Side-chain edits to a minibinder against SoxZ

The starting design was an 85-residue minibinder that laid its β-strands against the strands and adjoining loops of SoxZ, a protein of the thiosulfate oxidation carrier complex in Pseudomonadota. All structures and changes in binding described here were computed, not measured.

Target sequence: MARPTRILVPKTAKKGEVIEIKTIINHHMETGFRRDDVGRVIPRDIITRFRCTFGGEVVFAMELFTGIAANPFIAFTTVATESGELAFEWEDQNGEVTRATATISVA

Starting binder sequence: RKYELVSTPNPDEEKKKVFEKIKKELKKKAKNEKDLKKAVKKAKKKLEKKLKVEVKVEKIKNKHQTTYVLMGEGFYLVANMNILN

In silico complex, binder last:
Amino acid sequence: MARPTRILVPKTAKKGEVIEIKTIINHHMETGFRRDDVGRVIPRDIITRFRCTFGGEVVFAMELFTGIAANPFIAFTTVATESGELAFEWEDQNGEVTRATATISVA
Amino acid sequence: RKYELVSTPNPDEEKKKVFEKIKKELKKKAKNEKDLKKAVKKAKKKLEKKLKVEVKVEKIKNKHQTTYVLMGEGFYLVANMNILN
Repeated sequence: MARPTRILVPKTAKKGEVIEIKTIINHHMETGFRRDDVGRVIPRDIITRFRCTFGGEVVFAMELFTGIAANPFIAFTTVATESGELAFEWEDQNGEVTRATATISVA
Repeated sequence: RKYELVSTPNPDEEKKKVFEKIKKELKKKAKNEKDLKKAVKKAKKKLEKKLKVEVKVEKIKNKHQTTYVLMGEGFYLVANMNILN
């Protein structure tokens, strides 16, 4: 299942520059602790893992747990060494993966 | 060198205070990888005690950067050491 994502990455950077990468995925992050109007538990449904590669090398990864707000916002830094592709993966609790990419030119 | 710390969006006021204190301590200690590793270990224990949750730590190391992420129920914190030499 596709989930909308937004990636904010500088289009260009100087070689050796520390750049900030900001990501968001549209996902409600249902905790499994809420109940509907008739008292039924609303099933848990969360993103559980995020990973970013730059030119094929992992530069950031983390697990996500319950209690993270809807539309998780993940920001981190990396060093801009070469022009290349940033690849992003979000995995949910069922193993479903959402992917996105961005490119950066490094001079 | 640039060091970056990120916490969960919209933490409650009690958690904000804990996270800001931890971020400040990590930033002060992040002058080299050895000191950052020690500071991350202390931060994990402090977070577990104050938040009463299990905290996992993930380390991502490549030739340009070492990153630690402390994470658990309702939060994550990122501590980077960028290797520019």

The middle of the interface was hydrophobic. Binder Ile60, Thr67, Val69 and Val78 gathered around target Phe60, while binder Met71 and Tyr76 lay against target Met62. Along the binder's second strand, Lys56 and Glu58 formed salt bridges with target Glu63 and Arg49, respectively. Binder Gln65 and Asn80 made hydrogen bonds to target Thr78 and Thr77, and the backbone of binder Gly74 bonded to that of target Thr66. Each mutant was compared with the baseline, the best design up to that point.

The mutant with isoleucine in place of Met71 was predicted to bind worse and was dropped. From the binder's third strand, isoleucine still touched target Met62, Glu63 and Phe65, as methionine had. However, binder Gly74 lost its backbone bond to target Thr66, and binder Glu58 left target Ala61 and lay near the like charge of target Glu63. The shorter, branched side chain may have changed how the surrounding sheet settled.

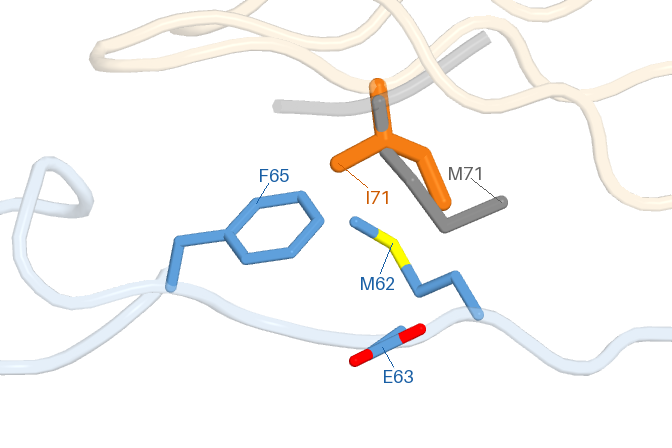
Isoleucine (orange) in place of binder Met71 (gray), with target Met62, Glu63 and Phe65 (blue). Each close-up shows one of several predicted models, with close polar atoms joined by dashes; the text counts only contacts that most of the models share.

With leucine in place of Tyr3, the binder's predicted hold on the target was stronger, and this mutant became the baseline. Neither residue made lasting contact with SoxZ from this position in the first strand. Neighbouring Glu4 gained packing against target Val18, and binder Gln65 against target Val79, which suggested an indirect effect on the seating of the binder.

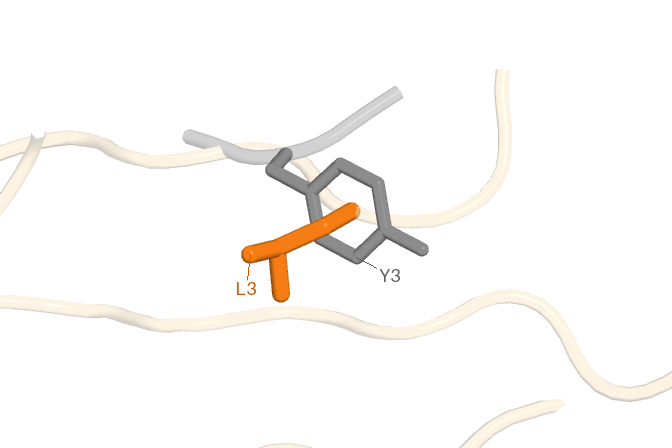
Leucine in place of binder Tyr3, with no target residue near enough to draw.

When aspartate was put in place of Glu58 and methionine in place of Gln65, binding was expected to be poorer, so the baseline stood. The shorter aspartate lost the salt bridge to target Arg49 and the packing on target Ala61, and sat near negatively charged target Glu63. Methionine touched target Val59 and Thr78 but could not reproduce glutamine's hydrogen bonds to target Thr78 and the Val79 backbone. Either loss could have been responsible.

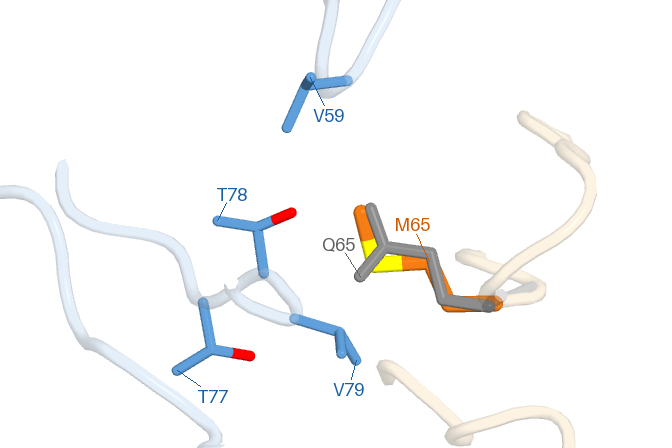
Methionine in place of binder Gln65, with target Val59, Thr77, Thr78 and Val79.

The mutant carrying arginine in place of Asn62 bound worse in the prediction and was discarded. Asparagine, in the second strand, had rested against target Glu57. Arginine added a salt bridge to that residue, a hydrogen bond to target Thr78 and packing on target Val59. Meanwhile binder Ile60 lost target Val59, and binder Gln65 lost target Val79. The long side chain may have made its contacts at its neighbours' expense.

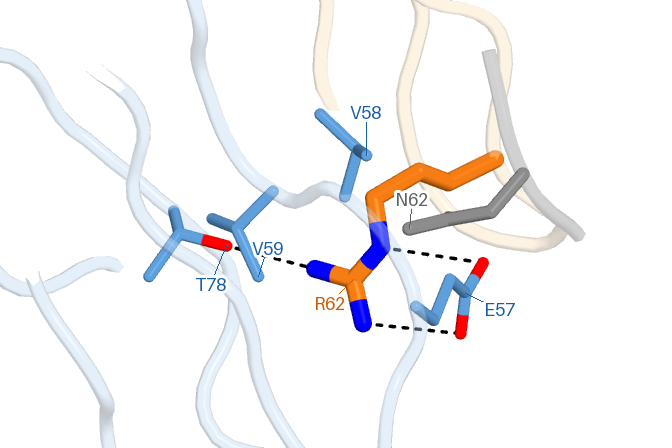
Arginine in place of binder Asn62, with target Glu57, Val58, Val59 and Thr78.

With histidine in place of Met71 and lysine in place of Tyr76, the modelled hold was far weaker, and neither edit was kept. The original pair had covered target Met62, Glu63, Phe65 and Ile74. The mutant could not be placed reliably on SoxZ, so its contacts were unknown. Polar or charged groups probably suited this largely hydrophobic patch poorly, although the two edits could not be judged separately.

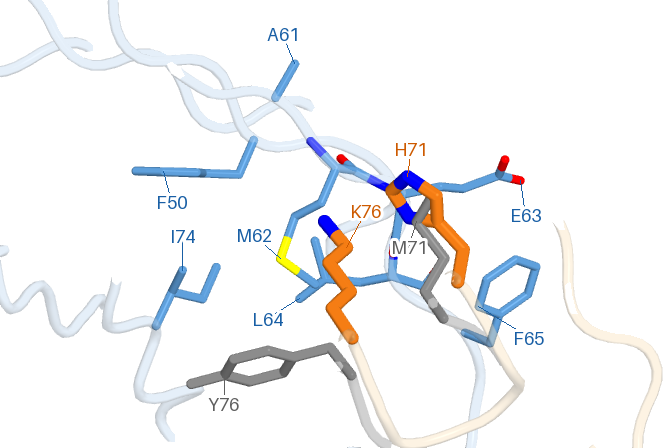
Histidine in place of binder Met71 and lysine in place of Tyr76, laid onto the baseline pose near target Met62, Glu63, Phe65 and Ile74.

Putting methionine in place of Gly72 and valine in place of Phe75 made predicted binding poorer, and the baseline was retained. Before and after, these positions only grazed target Phe65 and Ile68, respectively. Nearby, however, binder Gly74 and Tyr76 lost their hydrogen bonds to the backbone of target Thr66 and Phe73. One or both edits may have distorted the turn between the binder's third and fourth strands.

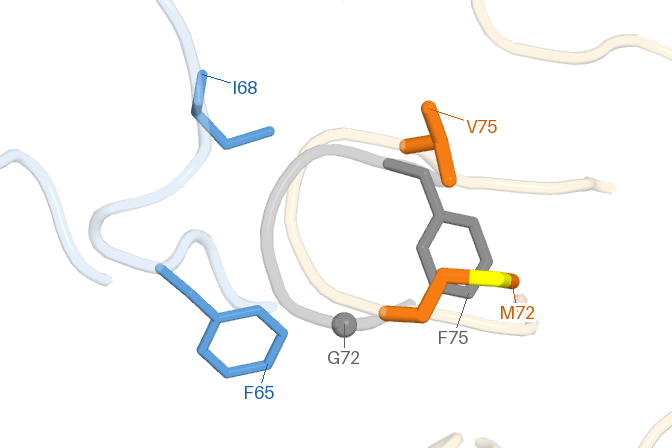
Methionine in place of binder Gly72 and valine in place of Phe75, with target Phe65 and Ile68.

The mutant with valine in place of His64 and methionine in place of Tyr76 was computed to bind far worse and was dropped. The loop residue at binder position 64 exchanged target Thr81 for Val79. Methionine kept tyrosine's contact with target Met62, but lost the packing on target Ile74 and the hydrogen bonds to the backbone of target Phe73 and Ala75. Removal of the ring and its hydroxyl was a plausible cause, though valine may have contributed.

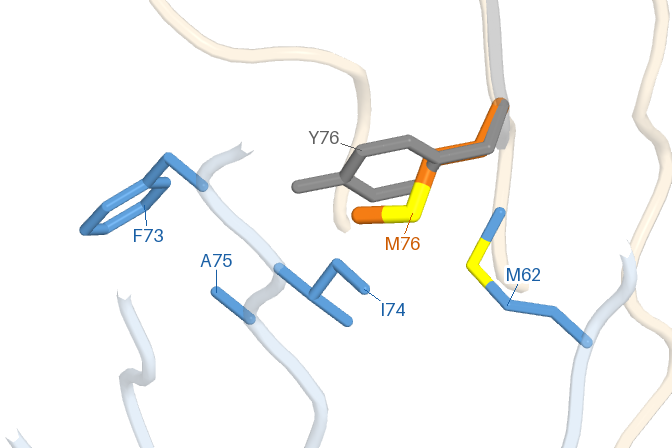
Methionine in place of binder Tyr76, with target Met62, Phe73, Ile74 and Ala75.

With serine in place of Gly72 and glutamine in place of Asn80, the predicted hold was stronger, and both edits joined Leu3 in the baseline. Serine, like glycine, scarcely reached target Phe65. Glutamine, in the fourth strand, kept the hydrogen bond to target Thr77 and also packed against that residue and bonded to its backbone. Binder Gln65 switched its hydrogen bond from target Thr78 to Thr77. Glutamine's extra methylene probably gave the amide a better reach, but a contribution from serine could not be excluded.

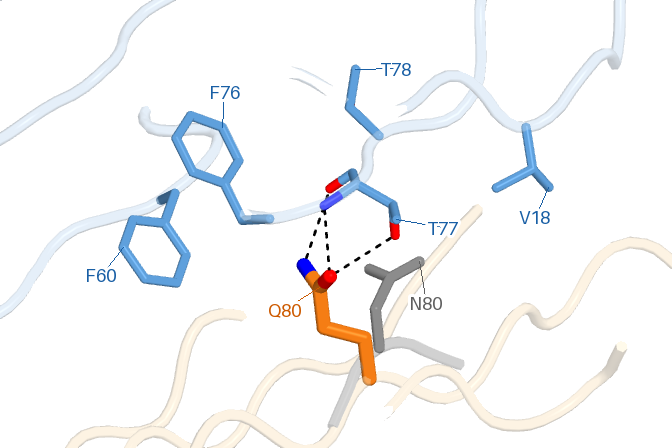
Glutamine in place of binder Asn80, with target Val18, Phe60, Phe76, Thr77 and Thr78.

When glutamine was put in place of Tyr76 and methionine in place of Gln80, binding was expected to be far poorer, and both edits were discarded. Binder position 76 still touched target Met62 but no longer bonded to the backbone of target Phe73. Methionine spread across target Val18, Thr77, Thr78 and Val79, giving up the hydrogen bonds to Thr77. Broader packing apparently did not make up for what the two positions had lost.

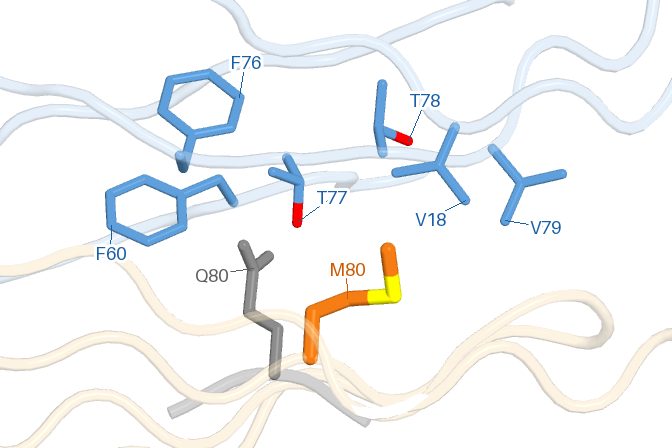
Methionine in place of binder Gln80, with nearby target residues including Val18, Thr77, Thr78 and Val79.

The mutant with aspartate in place of Glu4 and arginine in place of Tyr76 was predicted to bind far worse and was set aside. Aspartate hardly reached target Thr77, against which glutamate had packed. Arginine preserved tyrosine's contact with target Met62 and its bond to the backbone of target Phe73, so the contacts explained little of so large a decline. A charge on this hydrophobic surface may have been costly.

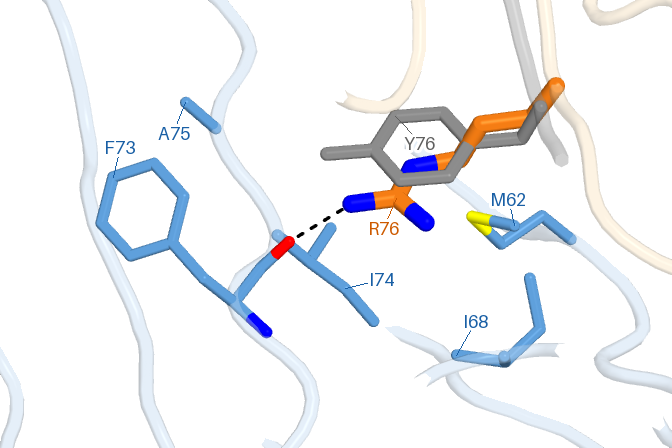
Arginine in place of binder Tyr76, with target Met62, Ile68, Phe73, Ile74 and Ala75.

With glycine in place of Arg1, the computed hold was essentially unchanged, and the baseline kept arginine. Neither residue had a steady partner on SoxZ. Binder Asn62 gained contact with target Glu57, and binder Glu73 with target Thr66, without evident benefit.

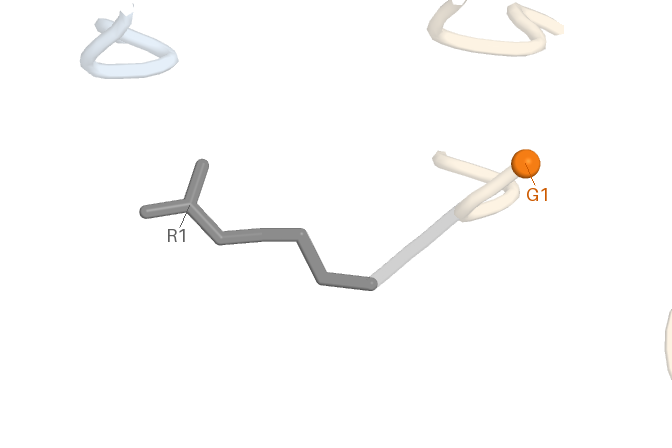
Glycine in place of binder Arg1, with the old binder laid onto the new pose and no target residue near enough to draw.

Putting isoleucine in place of Phe75 gave poorer predicted binding, and the edit was not kept. Both side chains only brushed target Ile68, and no contact was lost, so the interface offered no clear explanation. The aromatic ring may have supported the binder's own structure at the start of its fourth strand.

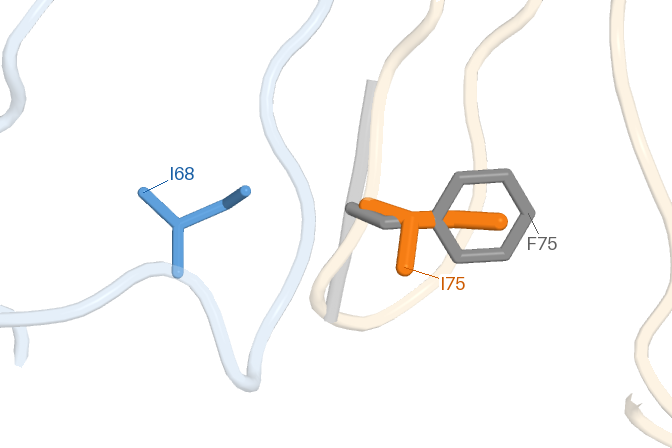
Isoleucine in place of binder Phe75, with target Ile68.

The mutant carrying arginine in place of Gly74 bound worse in the model and was dropped. The backbone bond to target Thr66 disappeared, and arginine merely skimmed target Gly67 and Ile68. Binder Glu73 formed new backbone bonds with those residues, while binder Met71 lost target Phe65. Glycine adopts backbone angles that are difficult for other residues, and the original loop shape may have depended on them.

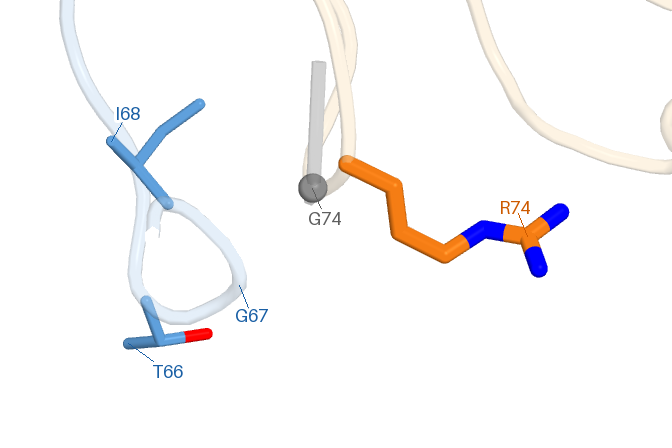
Arginine in place of binder Gly74, with target Thr66, Gly67 and Ile68.

With proline in place of Glu73, the predicted hold was weaker, so glutamate stayed. Glutamate had lightly touched target Phe65 and Thr66, whereas proline packed against Phe65. That contact did not account for the decline. Proline restricts the backbone and lacks an amide hydrogen, and either property may have strained this loop.

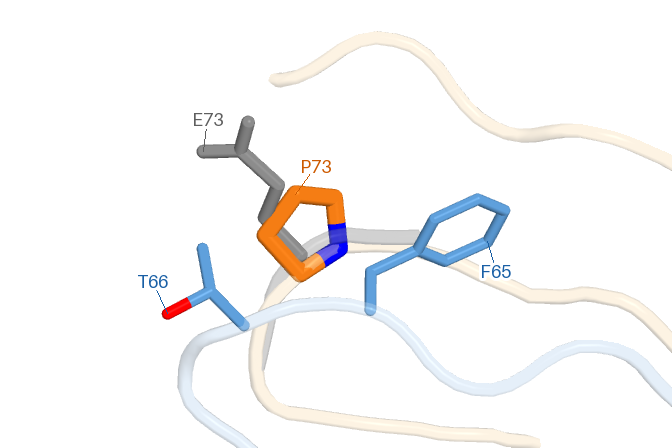
Proline in place of binder Glu73, with target Phe65 and Thr66.

When valine was put in place of Ile22 and asparagine in place of Gln80, binding was expected to be poorer, and the baseline stood. Position 22, in the binder's helix, had no steady target contact in either form. Asparagine kept a hydrogen bond to target Thr77 but lost the backbone bond and packing there, and binder Thr67 lost target Phe60. This again suggested that the longer amide was useful, although valine could have affected the fold.

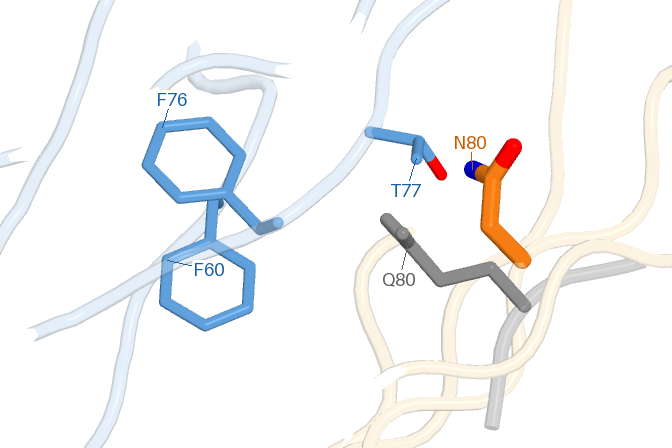
Asparagine in place of binder Gln80, with target Phe60, Phe76 and Thr77.

The mutant with tryptophan in place of Arg1 was predicted to bind worse and was discarded. Like arginine, tryptophan made no lasting contact with SoxZ. Binder Ile60 gained packing on target Val59, and binder Gln65 a bond to the backbone of target Thr77, leaving the result unexplained by the contacts.

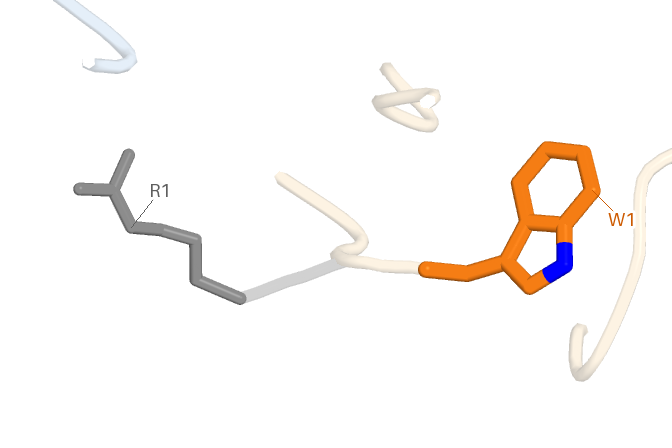
Tryptophan in place of binder Arg1, with the old binder laid onto the new pose and no target residue near enough to draw.

The best design overall carried leucine in place of Tyr3, serine in place of Gly72 and glutamine in place of Asn80. It was predicted to bind far better than the starting design, and its interface was modelled with confidence.

Final binder sequence: RKLELVSTPNPDEEKKKVFEKIKKELKKKAKNEKDLKKAVKKAKKKLEKKLKVEVKVEKIKNKHQTTYVLMSEGFYLVAQMNILN

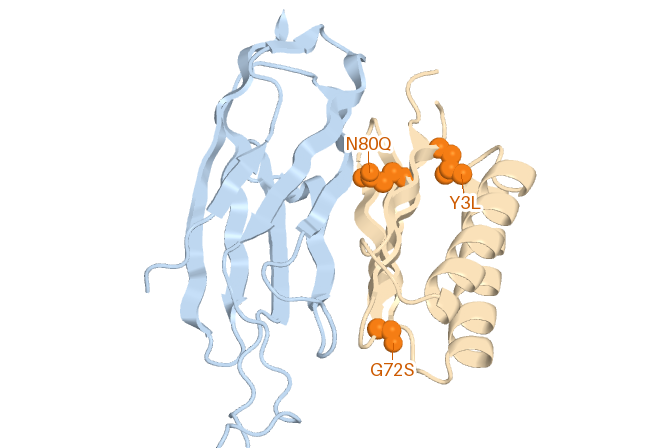
The final complex, with SoxZ in pale blue, the binder in pale orange and the side chains that differ from the start as orange spheres.

The predictions favored a binder that covered target Phe60 and Met62 with uncharged, mostly hydrophobic side chains, supplied by Thr67, Val69, Met71, Tyr76 and Val78. Flexible methionine was preferred to isoleucine at binder position 71. Tyrosine at position 76 offered both a ring for packing and a hydrogen bond to the target backbone, and every mutant that replaced it fared far worse, though each carried a second edit. Around this centre, the favored design presented the long amides of Gln65 and Gln80 to target Thr77, the positive charge of Lys56 to target Glu63, and the backbone of Gly74 to target Thr66. Leucine at binder position 3 helped without steady contact of its own.

The predictions argued against charged side chains over the hydrophobic patch, shorter acids at binder positions 4 and 58, and methionine in place of either glutamine, although that evidence came from paired edits. Single edits counted against arginine at binder position 62, tryptophan at position 1, and proline, arginine and isoleucine at positions 73, 74 and 75, respectively. Added contacts alone were a poor guide to predicted binding, particularly when existing packing or backbone hydrogen bonds were lost in exchange.